Designing a minibinder against a Bradyrhizobium DUF6074 family protein

Target, a DUF6074 family protein from Bradyrhizobium: MAEVLPFPIARRRDFIRKQATHAARMNPDAAVRYVERQLLAQRDAMRRRGIAESLINRELHGMTAAMYAEFLQARSVMGGA

Starting binder: SKLLKYLRKEAKKLKAAKKANDEDAFYNIAFNTAKELFRKVLHGEVESLMEKSSSSNISKLIKLLLTAGVYYDDFDDFDDFDDFD

Structure prediction before any mutation:
Amino acid sequence: MAEVLPFPIARRRDFIRKQATHAARMNPDAAVRYVERQLLAQRDAMRRRGIAESLINRELHGMTAAMYAEFLQARSVMGGA
Amino acid sequence: SKLLKYLRKEAKKLKAAKKANDEDAFYNIAFNTAKELFRKVLHGEVESLMEKSSSSNISKLIKLLLTAGVYYDDFDDFDDFDDFD
């Protein structure tokens, strides 16, 4: 059991891309609420694992920026729909 | 511009948190600012501001909040927030 901290970069990237793509199909207000809910669920999961709060805050911020970037890119691709 | 006033106010809070060596406050402000900025992008409120200030520190802050993140260690590079119009 070598991975006590939440460092699964590849799994994080796939999660972010999937959630952002899904949210891009929603109306703007629903998308904002959905994305925030997913990010806070990740914060709660990290807290349950006992991750230090300072690490959670830094990780959450990075995930948030990546999520918004993927969302905006996905929405640009879907602009015709 | 209400968005410009909002971002200027939030940038001042980030600068104050950095000056106070309060990394947790810094990231809480950054998280909330990014969320509100994201909401405004989806409502079409950011694009005109980006056009007006494409080379300003506000444009740089918006880009970082939405794509790469604003990090505590790098924030001193935005000392010019007080000088833009």
């Amino acid at each position: 059991m070598a991975e006590v901290l939440p460092f699964p970069i590849a799994r994080r990237r796939d999660f972010i891309r999937k959630q952002a793509t899904h949210a891009a199909r929603m109306n703007p207000d629903a998308a904002v609420r959905y994305v925030e809910r997913q990010l806070l669920a990740q914060r709660d999961a990290m807290r349950r694992r006992g991750i230090a709060e300072s690490l959670i805050n830094r990780e959450l911020h990075g995930m948030t920026a990546a999520m918004y970037a993927e969302f905006l890119q996905a929405r640009s691709v879907m602009g015709g729909a | 511009s209400k968005l410009l006033k909002y971002l200027r106010k939030e940038a001042k809070k980030l600068k104050a948190a950095k000056k106070a060596n309060d990394e947790d406050a810094f990231y809480n402000i950054a998280f909330n600012t990014a969320k509100e900025l994201f909401r405004k992008v989806l409502h079409g409120e950011v694009e005109s501001l980006m056009e007006k200030s494409s080379s300003s520190n506000i444009s740089k802050l918006i880009k970082l909040l939405l794509t790469a993140g604003v990090y505590y260690d790098d924030f001193d590079d935005f000392d010019d927030f007080d000088d833009f119009d």

Every structure and every effect on binding described here comes from computation, with no experiment behind it.

1. Does lysine in place of the binder's Asp73, a loop residue with no lasting target contact, gain affinity? Prediction: yes, and it becomes the running best. Lys73 makes no lasting contact either, but the binder shifts: its Asp24 hydrogen-bonds to target Ser54 and its Ala30 meets target His61, while some other packing is lost. Any benefit from reversing the charge seems indirect.

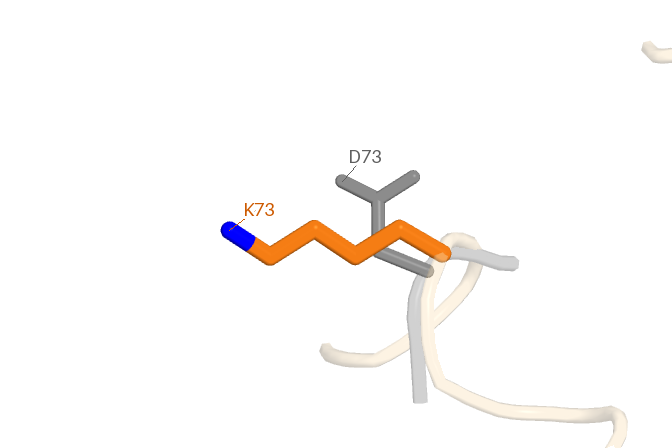
Lysine (orange) in place of Asp73 (gray, overlaid on the new pose), with no target residue (blue in these close-ups) near enough to draw. Dashes in these pictures mark polar contacts in a single prediction; the description keeps to bonds found in a majority of the models.

2. How does isoleucine in place of the binder's Leu66, which rests against target Ala65 and Tyr68, alter the interaction? Prediction: it is diminished, so the running best stays. Ile66 keeps that packing, and a backbone hydrogen bond to target His61 passes from binder Leu65 to Ile66. Branching near the backbone may suit this helix less well.

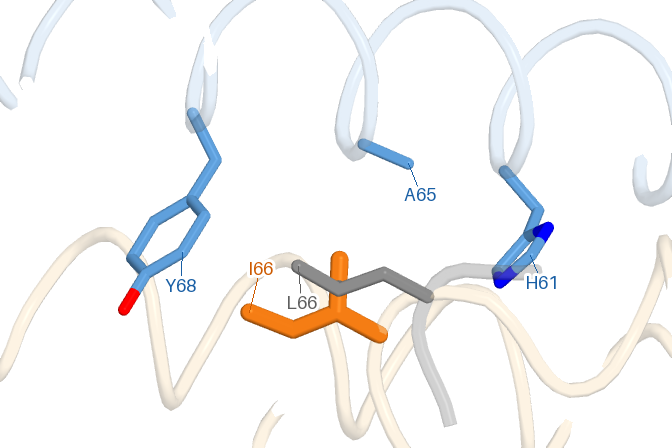
Isoleucine in place of Leu66, with target His61, Ala65 and Tyr68.

3. Binder Tyr27 lies against target Asn57 and Arg58, and binder His43 against target Pro28 and Asp29. Do serine in place of Tyr27 and tyrosine in place of His43 make a better binder? Prediction: no, a far worse one, which cannot be placed reliably. Losing the large ring at 27 could be responsible, but so could crowding at 43.

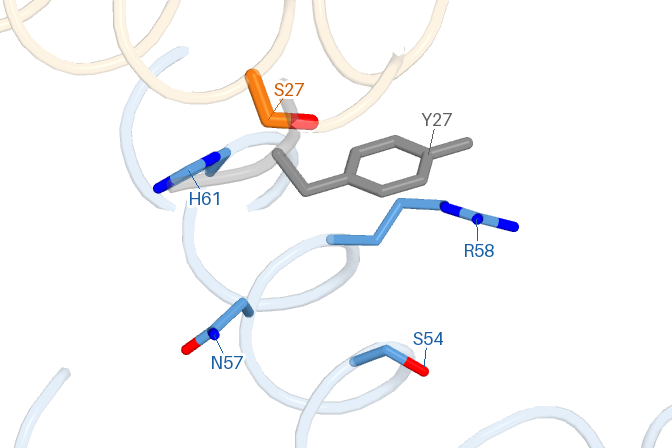
Serine in place of Tyr27, with target Ser54, Asn57, Arg58 and His61.

4. Is leucine in place of the binder's Ile62, which touches target Tyr68, worth synthesizing for tighter binding? Prediction: no, it probably binds far worse. No dependable binding position emerges. Since these side chains are isomers, shape may matter here, though the contacts do not explain so large a loss.

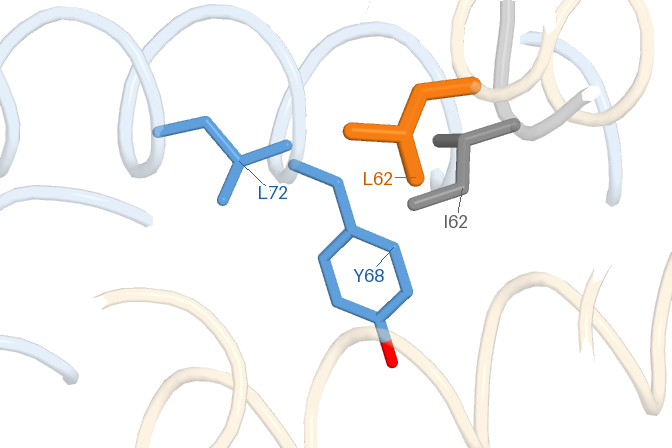
Leucine in place of Ile62, with target Tyr68 and Leu72.

5. Binder Asn28 grazes target Asn57, while binder Phe38 sits among target Val35, Met67, Tyr68 and Phe71. What follows from aspartate in place of Asn28 and lysine in place of Phe38? Prediction: binding becomes much weaker, and the arrangement is uncertain. Burying a charge in that hydrophobic patch is the likelier cause, although neither replacement is tested alone.

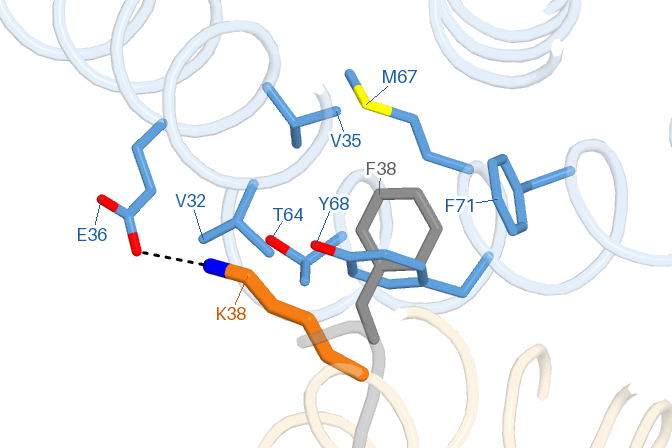
Lysine in place of Phe38, with target residues including Val35, Met67, Tyr68 and Phe71.

6. Binder Val41 contacts target Tyr68, Phe71 and Leu72, and its backbone hydrogen-bonds to target Arg75. Does alanine in place of Val41 gain affinity? Prediction: yes, a great deal, making this the running best. Ala41 keeps only Tyr68, but binder Tyr27 now reaches target Ser54 and binder Phe31 reaches target Asn57. A smaller side chain may let the whole helix settle better.

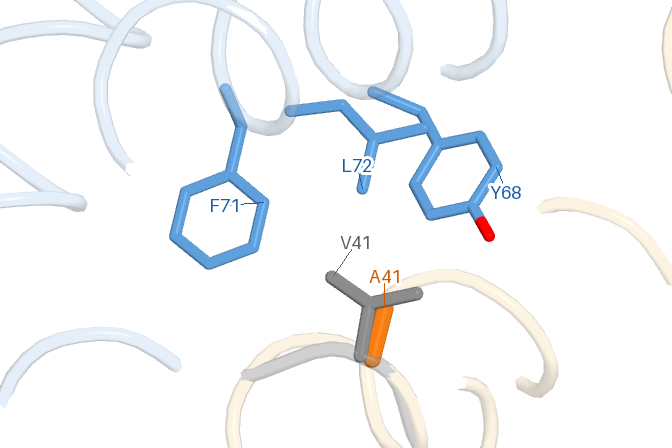
Alanine in place of Val41, with target Tyr68, Phe71 and Leu72.

7. How does phenylalanine in place of the binder's Leu42, nestled against target Ala31, Val32 and Phe71, alter the interaction? Prediction: it is greatly diminished. The ring also reaches target Ala23, Pro28 and Val35, but binder Lys35 loses target Leu39. Despite touching more, it may be too bulky for the helix to sit well.

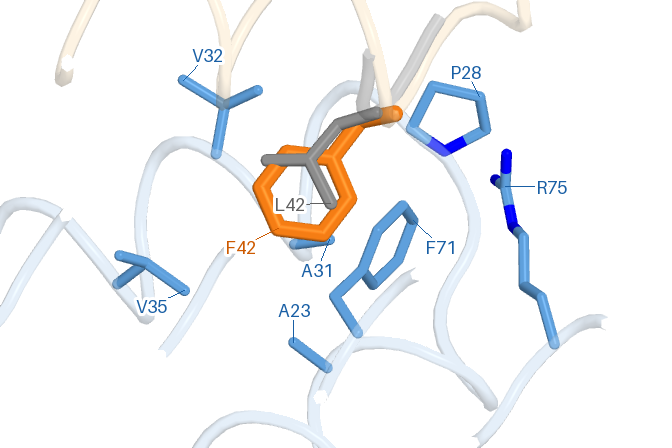
Phenylalanine in place of Leu42, with target residues including Pro28, Ala31, Val32 and Phe71.

8. Binder Phe31 contacts target Leu39, Asn57, Leu60 and His61, and binder Leu65 hydrogen-bonds to that histidine through its backbone. Do leucine in place of Phe31 and phenylalanine in place of Leu65 make a better binder? Prediction: no, it is about the same, and neither is kept. Leu31 retains all but Leu39, and Phe65 preserves the backbone bond. Binder Lys35 gains a salt bridge to target Glu36 as binder Asp24 loses its hydrogen bond to target Ser54, so the changes may cancel.

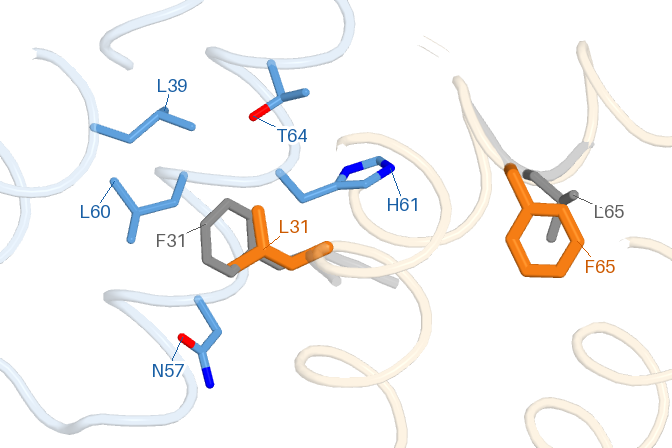
Leucine in place of Phe31 and phenylalanine in place of Leu65, with target Leu39, Asn57, Leu60, His61 and Thr64.

9. Binder Tyr27 now covers target Ser54, Asn57 and Arg58, and binder Lys35 leans on target Leu39. Is a design with glutamate in place of Tyr27 and arginine in place of Lys35 worth synthesizing? Prediction: no, it probably binds far worse. Binder Glu27 and Glu23 form salt bridges with target Arg58, as does binder Arg35 with target Glu36. These may not repay the tyrosine's lost packing, though either replacement could be at fault.

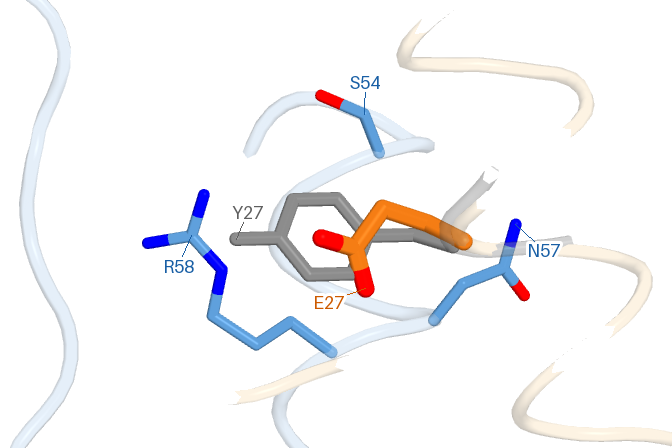
Glutamate in place of Tyr27, with target Ser54, Asn57 and Arg58.

10. Binder Phe38 touches target Val35, Thr64, Met67, Tyr68 and Phe71. What consequence does leucine in place of Phe38 have? Prediction: binding is about unchanged, and the running best stands. Leu38 gives up Val35 and Phe71, but binder Ala41 picks up the latter. Hydrophobic character seems to matter more here than an aromatic ring.

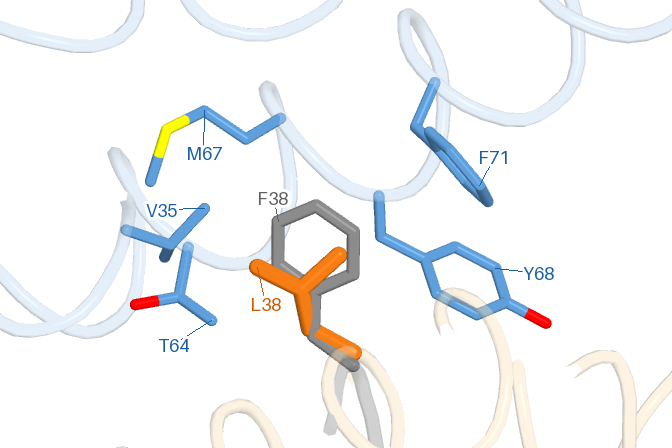
Leucine in place of Phe38, with target Val35, Thr64, Met67, Tyr68 and Phe71.

11. Does leucine in place of the binder's Met50, which has no persistent target contact, gain affinity? Prediction: no, affinity is essentially unchanged, and methionine stays. Leu50 also remains clear of the target, which probably explains why this conservative replacement matters so little.

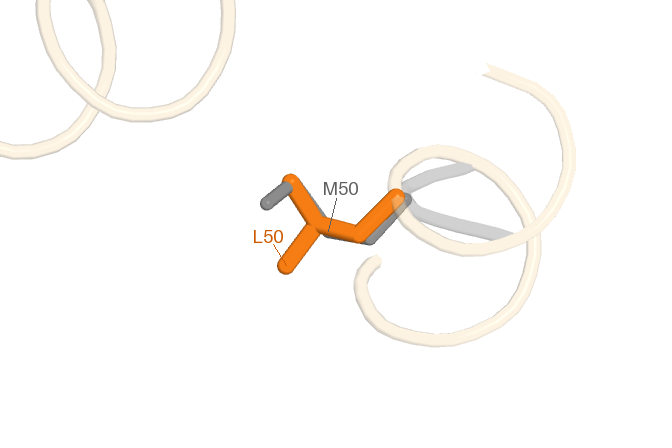
Leucine in place of Met50, with no target residue close enough to show.

12. Binder Phe31 lies against target Leu39, Asn57, Leu60 and His61, and binder Leu37 against target Tyr68. How do alanine in place of Phe31 and arginine in place of Leu37 alter the interaction? Prediction: it is greatly diminished, leaving no trustworthy arrangement. Alanine removes hydrophobic bulk and arginine brings charge to a nonpolar contact, so either could account for the loss.

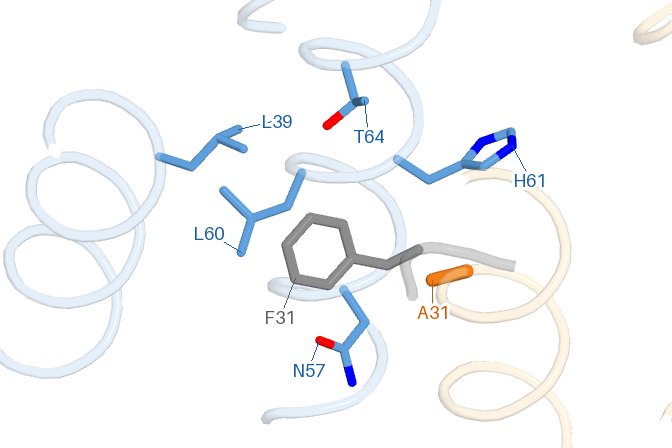
Alanine in place of Phe31, overlaid on the earlier pose, with target Leu39, Asn57, Leu60, His61 and Thr64.

13. Binder Leu66 touches target Ala65 and Tyr68, with a backbone hydrogen bond to target His61. Does proline in place of Leu66 make a better binder? Prediction: no, a worse one. Pro66 keeps the bond and Tyr68 but loses Ala65, and binder Tyr27 slips off target Ser54 and Asn57. Like isoleucine, proline suits a helix less well than leucine, which may explain both results.

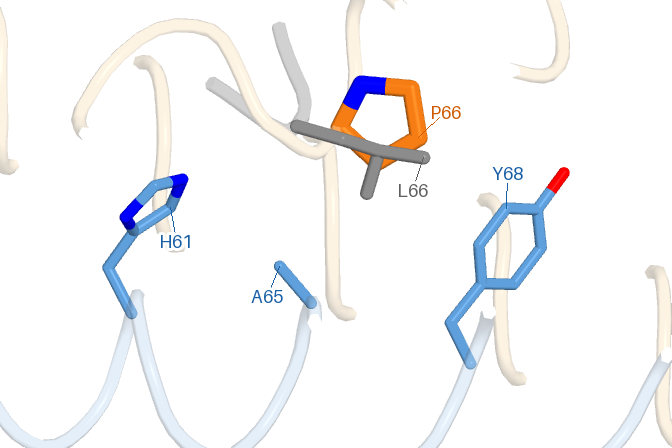
Proline in place of Leu66, with target His61, Ala65 and Tyr68.

14. Is histidine in place of the binder's Leu37, which rests on target Tyr68, worth synthesizing? Prediction: no, it probably binds far worse, and its position on the target becomes unclear. A polar ring appears to be a poor substitute for an aliphatic side chain here.

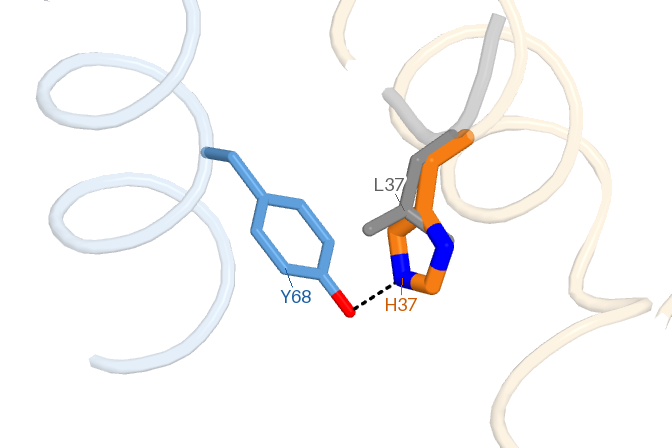
Histidine in place of Leu37, with target Tyr68.

15. Binder Glu23 has no stable target contact, while binder Leu37 meets target Tyr68. What follows from lysine in place of Glu23 and isoleucine in place of Leu37? Prediction: binding becomes stronger, and both enter the running best. Lys23 brushes target Ser54, which loses its hydrogen bond to binder Asp24. Ile37 stays on Tyr68, joined by binder Ile62. Snugger packing there may help, but neither replacement can take sole credit.

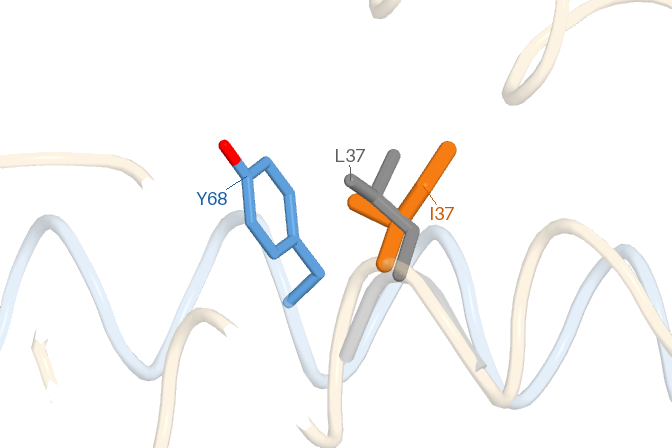
Isoleucine in place of Leu37, with target Tyr68.

16. Does arginine in place of the binder's Leu42, still set against target Ala31, Val32 and Phe71, gain affinity? Prediction: no, it sharply reduces affinity, and the binder cannot be positioned with confidence. Arginine is both long and charged, so alongside the phenylalanine result this suggests a hydrophobic site with limited room.

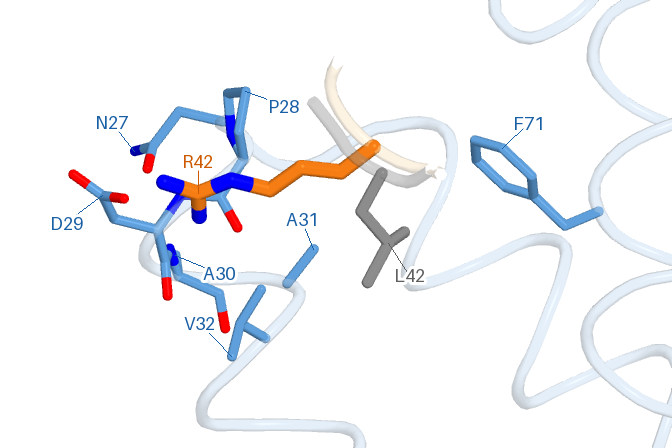
Arginine in place of Leu42, overlaid on the earlier pose, with target residues including Asp29, Ala31, Val32 and Phe71.

17. How does alanine in place of the binder's Gly69, which only skims target Arg58 and His61, alter the interaction? Prediction: it is left about the same, so glycine stays. Ala69 settles against His61, and binder Asp24 regains its hydrogen bond to target Ser54. These additions apparently contribute little.

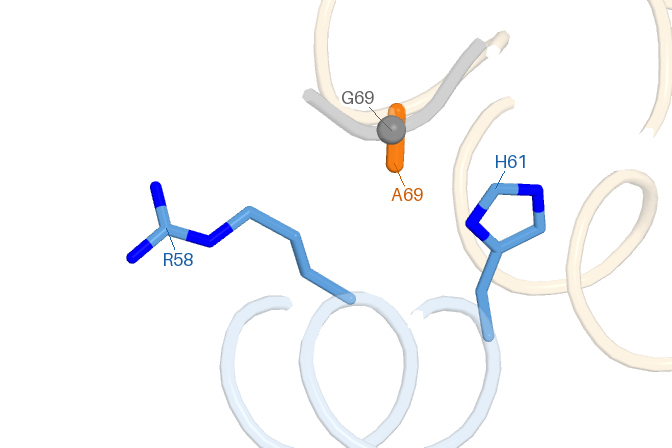
Alanine in place of Gly69, with target Arg58 and His61.

The best overall is design 15, predicted to bind far better than the starting binder. It carries lysine in place of Glu23, isoleucine in place of Leu37, alanine in place of Val41 and lysine in place of Asp73.

Final binder: SKLLKYLRKEAKKLKAAKKANDKDAFYNIAFNTAKEIFRKALHGEVESLMEKSSSSNISKLIKLLLTAGVYYKDFDDFDDFDDFD

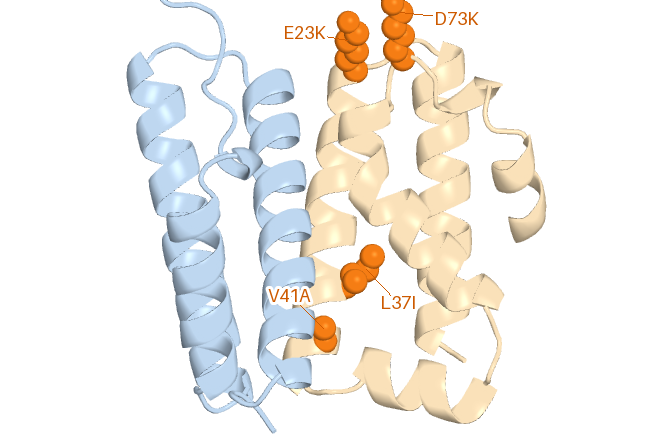
The final complex, with the target pale blue, the binder pale orange and the side chains that differ from the start as orange spheres.

The predictions favor well-fitted hydrophobic side chains along the binder's second helix, supported by its fourth. Around target Tyr68 and Phe71, they favor isoleucine at binder positions 37 and 62, phenylalanine or leucine at 38, a small alanine at 41, and leucine at 42 and 66. Near target Asn57, Arg58 and His61, they favor keeping binder Tyr27 and a sizeable hydrophobic residue at 31, though these were only changed in paired replacements. Backbone hydrogen bonds from binder positions 65 and 66 to target His61 complete the modelled interface, along with polar links from binder His43 to target Asp29 and binder Glu47 to target Arg75.

The predictions argue against polar or charged side chains in the hydrophobic patch, extra bulk at binder positions 41 and 42, leucine at 62, and isoleucine or proline at 66. Added contacts or salt bridges do not by themselves promise tighter predicted binding.